# Editing a nanobody against an IS110-like transposase domain

The target is an IS110-like transposase N-terminal domain-containing protein from Gammaproteobacteria: MNKHSMIFIGLDTHKEFHEVAYCEEQRGASPVHYGRVSSSKVSVKKLLRQFESKYPSATLHVVYEAGPCGYWIYRLITSLGHCCYVVAPSLIPKKPGERIKTDRRDALKLVKLLKSEDLTPIYVPEPEERRKTPREERHPL

The starting binder is a nanobody: EVQLVESGGGVVQPGGSLRLSCVASRIGYRLYMVAWYRQTPGNQRDWLATIARGGIANYADSVKGRFTVSRDNAKNTVYLQMNSLRPEDTALYYCRDLFYNYWGQGTLVTVSS

Every structure and binding outcome here is computed, not measured. Residues are numbered sequentially along each chain, without an antibody numbering scheme.

The site on the target includes strand residues M6, F8, H61 and Y85, helical L91 and L114, and a loop running from E117 to Y123. The binder's CDR1 and CDR2 lie along this loop, framework W47 touches target Y123, and CDR3 reaches the strands. Each design is made from the best so far, the incumbent, and compared with it.

1. With Y32R+I56G, predicted binding comes out weaker than for the starting design. In CDR1, R32 gains a salt bridge to target E117 but loses the tyrosine's hydrogen bond to the backbone of target L114. In CDR2, glycine gives up the isoleucine's packing on target L91 and P93 and its backbone hydrogen bond to T120. The pose shifts, and either edit could be responsible.

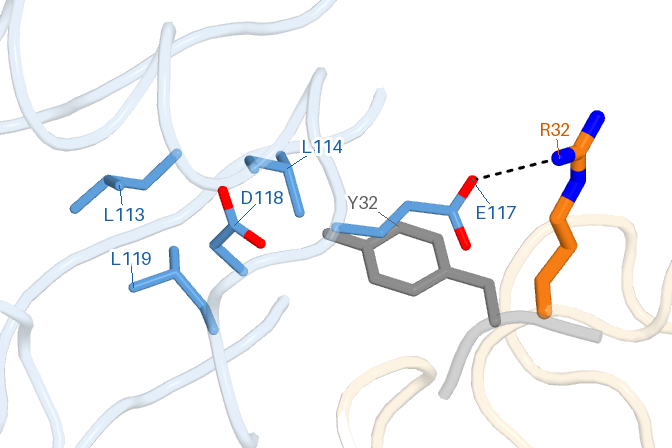
Y32R (old side chain gray, new orange) near target L114 and E117 (blue). In every panel, a dashed line is a polar contact in that particular model; the description keeps to bonds found in a majority of the models.

2. In this binder, N58D boosts predicted binding. Asparagine and aspartate both pack against target L91 from CDR2, so the contacts do not explain the gain. The edit adds a negative charge with almost no change of shape. This design becomes the incumbent.

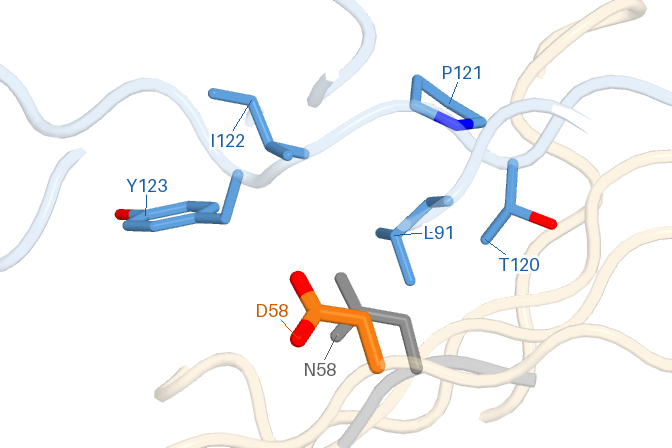
N58D with target L91, T120 and P121.

3. Binding after Y100V is predicted to be far worse than the incumbent's, and no reliable pose emerges. The CDR3 tyrosine only grazes target M6 and E117, which hardly accounts for so large a drop. A short, branched valine may change how the loop sits.

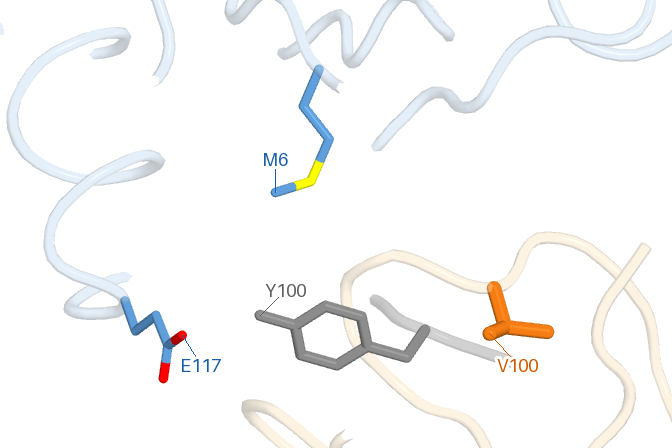
Y100V with target M6 and E117.

4. Under F99M, modelled binding to the target is far worse. The CDR3 phenylalanine nestles among target M6, F8, H61, Y85 and L114, a largely hydrophobic patch, while the methionine variant cannot be placed with confidence. With its present neighbors, a flexible chain seems a poor stand-in for the flat ring.

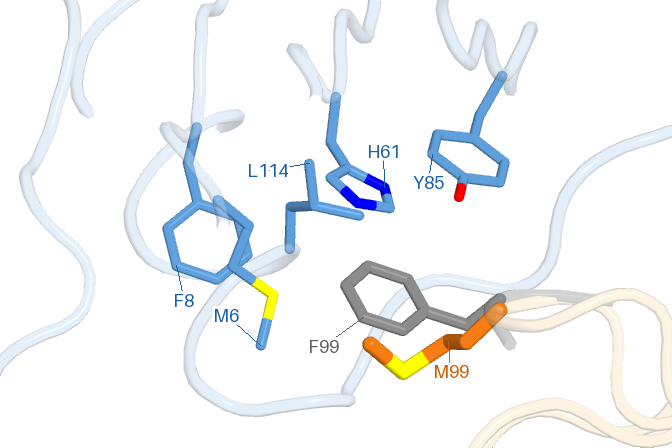
F99M laid onto the earlier pose, with target M6, F8, H61, Y85 and L114.

5. Consider Y32L. Relative to the incumbent, predicted affinity is lowered. Leucine still touches target E117, but it has no hydroxyl to bond with the L114 backbone and no longer packs on that residue. As the pose shifts, binder M33 leaves target L119 and binder F99 leaves target Y85. The edit apparently gives up contacts with nothing to replace them.

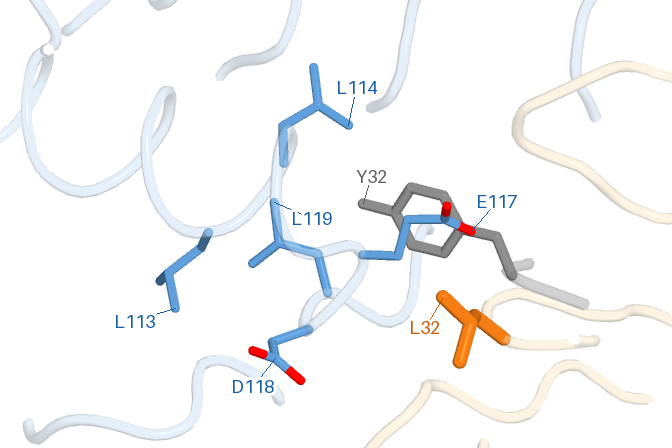
Y32L with target L114, E117 and L119.

6. With M33L, computed binding comes out far weaker. The CDR1 methionine lies against target Y85, L119 and P121, and leucine keeps Y85 and P121 but misses L119. The pose moves, and binder F99 loses target Y85. Both side chains are hydrophobic, so methionine's longer, unbranched shape probably matters.

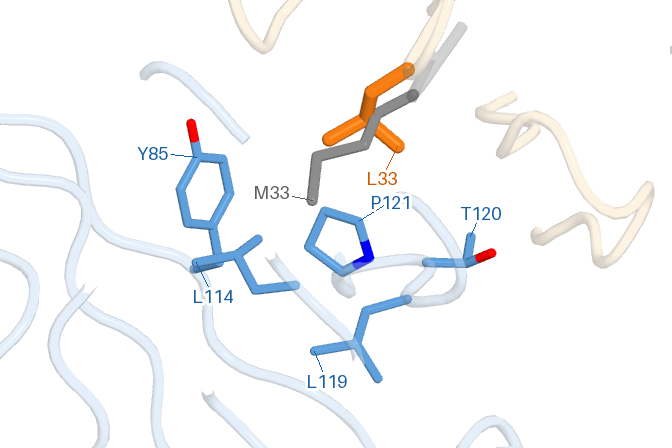
M33L with target Y85, L119 and P121.

7. I56D+R96T sharply reduces predicted binding and leaves no dependable pose. Aspartate puts a charge where binder I56 covered the nonpolar target residues L91 and P93, a likely penalty. Binder R96, in CDR3, had no consistent target contact but could support the loop, so the blame cannot be divided.

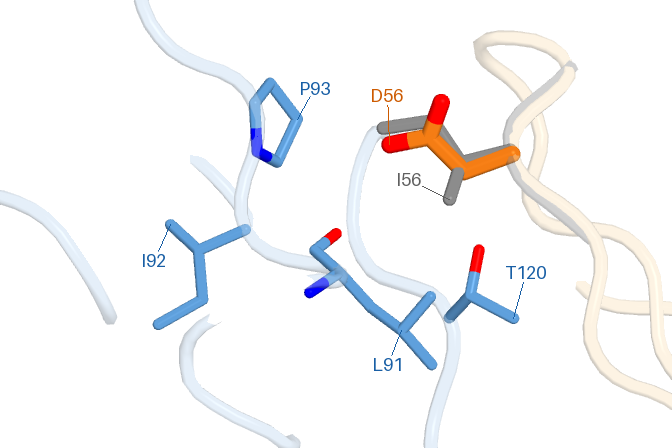
I56D laid onto the earlier pose, with target L91, P93 and T120.

8. Binding after R53T is predicted to fall far below the incumbent's, with the pose uncertain. This CDR2 arginine rests against target E117 in the incumbent and formed a salt bridge with it in the starting design. Short, neutral threonine probably lacks the reach and charge that suit the acidic E117 and D118.

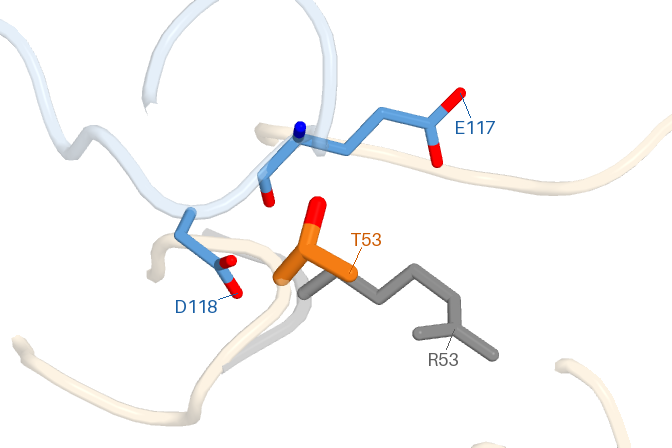
R53T laid onto the earlier pose, with target E117 and D118.

9. Under M33I+T50L, modelled binding is far worse, and no convincing complex forms. Isoleucine puts a branched side chain where binder M33 met target Y85, L119 and P121. Leucine adds bulk where CDR2's T50 sat against target T120. The result fits a preference for methionine at 33, though crowding at 50 could also explain it.

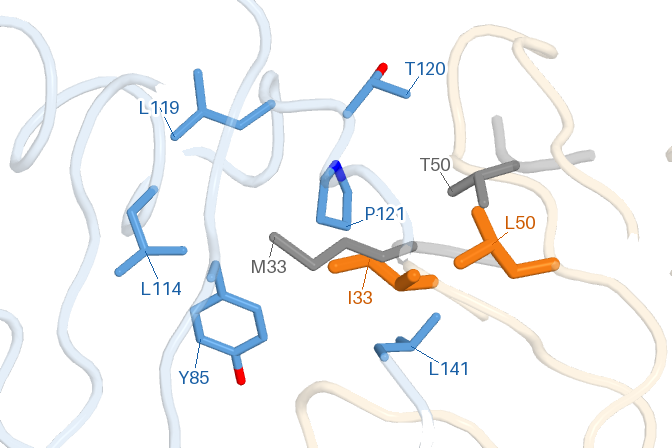
M33I+T50L with target Y85, L119, T120 and P121.

10. Consider R30H+Y32L. Predicted affinity is greatly lowered. In CDR1, histidine loses the salt bridge from binder R30 to target E117, and L32 again lets go of target L114 as the pose shifts. The drop exceeds that for Y32L alone, suggesting that the arginine's charge helps in this setting.

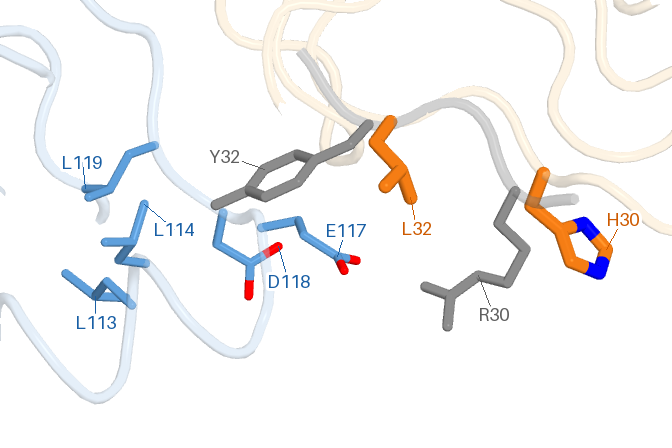
R30H+Y32L with target L114, E117 and D118.

11. With F99P, predicted binding comes out far weaker, with no trustworthy pose. Proline is probably too short to cover the patch around target M6, F8 and L114 as phenylalanine did. It also restricts the backbone, which may distort CDR3.

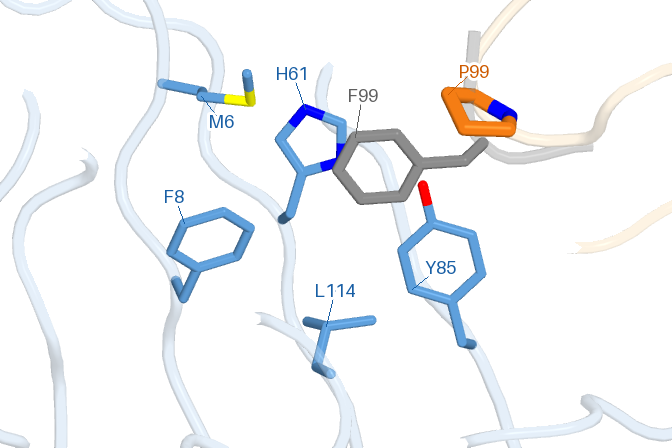
F99P laid onto the earlier pose, with target M6, F8, Y85 and L114.

12. In this binder, D58N+F99R greatly reduces computed binding, and the pose is unresolved. One edit undoes the earlier gain beside target L91, and the other brings a positive charge to the hydrophobic patch around target F8 and L114. Burying that charge is plausibly costly, but F99R is not tested alone.

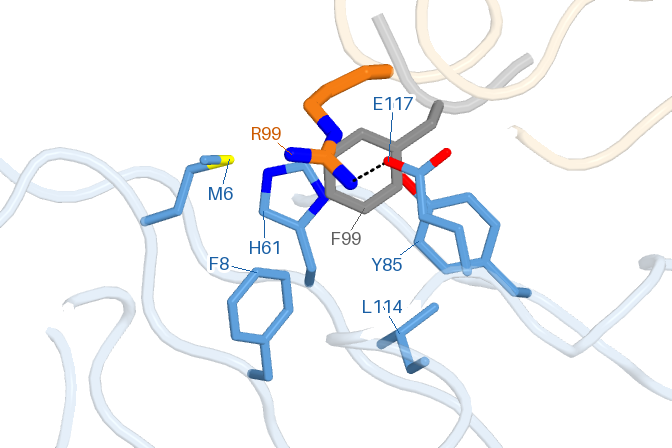
F99R with target M6, F8, L114 and E117.

13. Binding after Y32K+F99M is predicted to be better than the incumbent's. Binder K32 packs on target E117 and gives up the tyrosine's hold on L114. Binder M99 keeps target M6, F8 and L114, drops H61 and Y85, and adds E117. In the shifted pose, binder M33 trades target L119 for L114 and E117, while binder A52 gains target D118. Since F99M alone fared so poorly, lysine may permit a seating that suits methionine, although Y32K is never tried by itself. Both edits carry forward in the new incumbent.

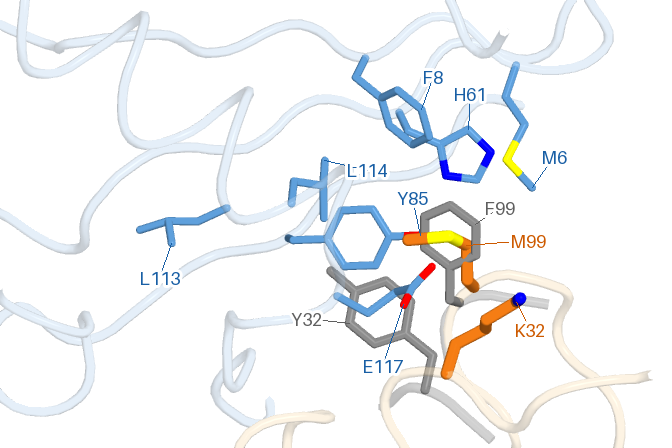
Y32K+F99M with target M6, F8, L114 and E117.

14. Under A52R+D58N, modelled binding is far worse, and the binder has no clear placement. CDR2's small A52 fits against target D118, L119 and T120, where arginine may be too large despite the nearby acid. The accompanying return to asparagine beside target L91 could also contribute.

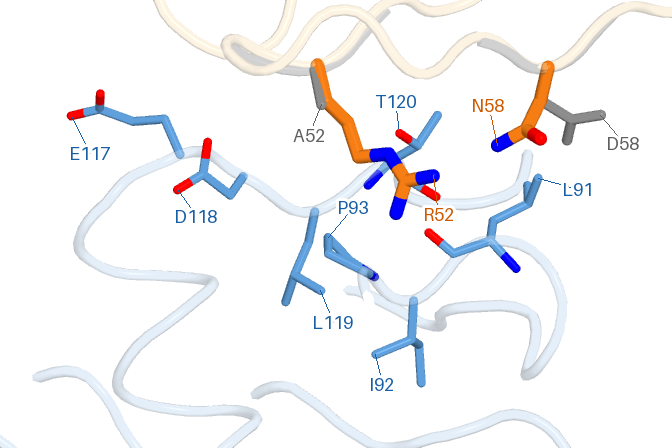
A52R+D58N laid onto the earlier pose, with target L91, D118, L119 and T120.

15. Consider A52E. Predicted affinity is greatly lowered, again without a reliable pose. Glutamate brings bulk and a negative charge next to target D118. Designs with either charge at binder position 52 fare badly, so lack of room is the simplest shared explanation.

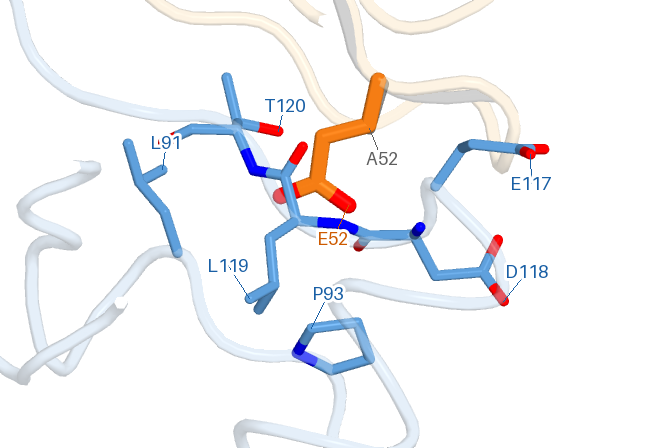
A52E laid onto the earlier pose, with target D118, L119 and T120.

16. With D58E+Y100V, predicted binding comes out weaker. Binder E58 keeps the negative charge and the packing on target L91, while V100 loses the tyrosine's contact with target M6. That lost contact is a plausible cause, given the earlier Y100V result, but the longer acid's effect is not isolated. The incumbent stays.

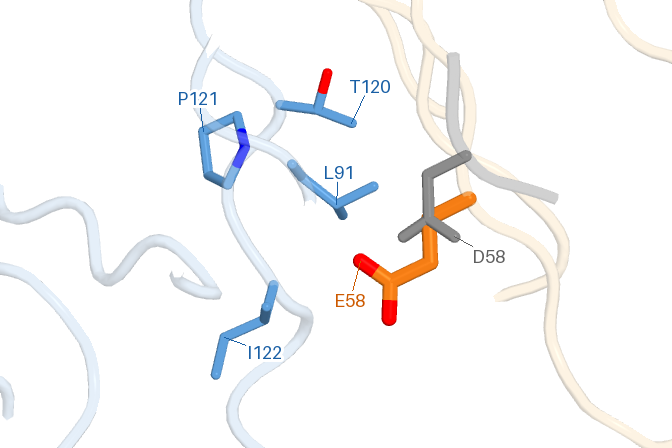
D58E with target L91, T120 and P121.

The best overall is design 13, which carries Y32K+N58D+F99M. Its modelled interface is confident, and it is predicted to bind far better than the starting nanobody.

Its sequence is: EVQLVESGGGVVQPGGSLRLSCVASRIGYRLKMVAWYRQTPGNQRDWLATIARGGIADYADSVKGRFTVSRDNAKNTVYLQMNSLRPEDTALYYCRDLMYNYWGQGTLVTVSS

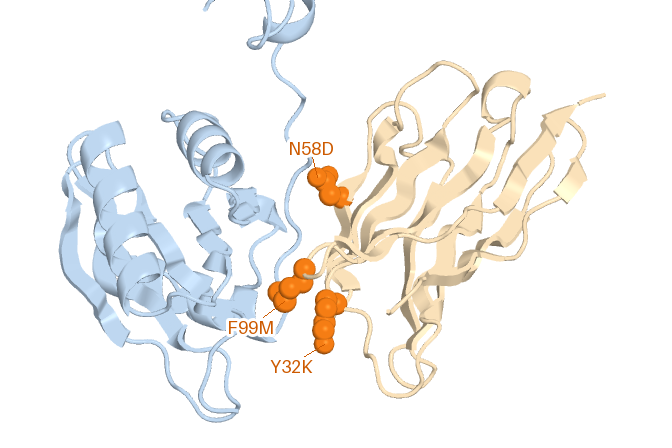
The final complex, with the target pale blue, the binder pale orange and the side chains that differ from the start as orange spheres.

Against this target, the predictions favor a binder that follows the E117–Y123 loop closely and covers the hydrophobic patch beside it. In CDR2, they favor arginine at 53, which in the final model forms salt bridges with target E117 and D118 and hydrogen bonds to the backbone at S116 and E117. The best design also keeps a small A52 and T50 against the loop, a nonpolar I56 on target L91 and P93, and aspartate at 58.

For the patch, the predictions favor methionine at binder position 33, tyrosine at 100 and a sizeable hydrophobic side chain at 99. Positions 32 and 99 are best chosen together: tyrosine goes with phenylalanine, and lysine with methionine does better still. The models argue against branching at 33, bulk at 52, a short neutral residue at 53, valine at 100 and proline at 99. Less certainly, because these edits came in pairs, they also disfavor glycine or aspartate at 56 and arginine at 99.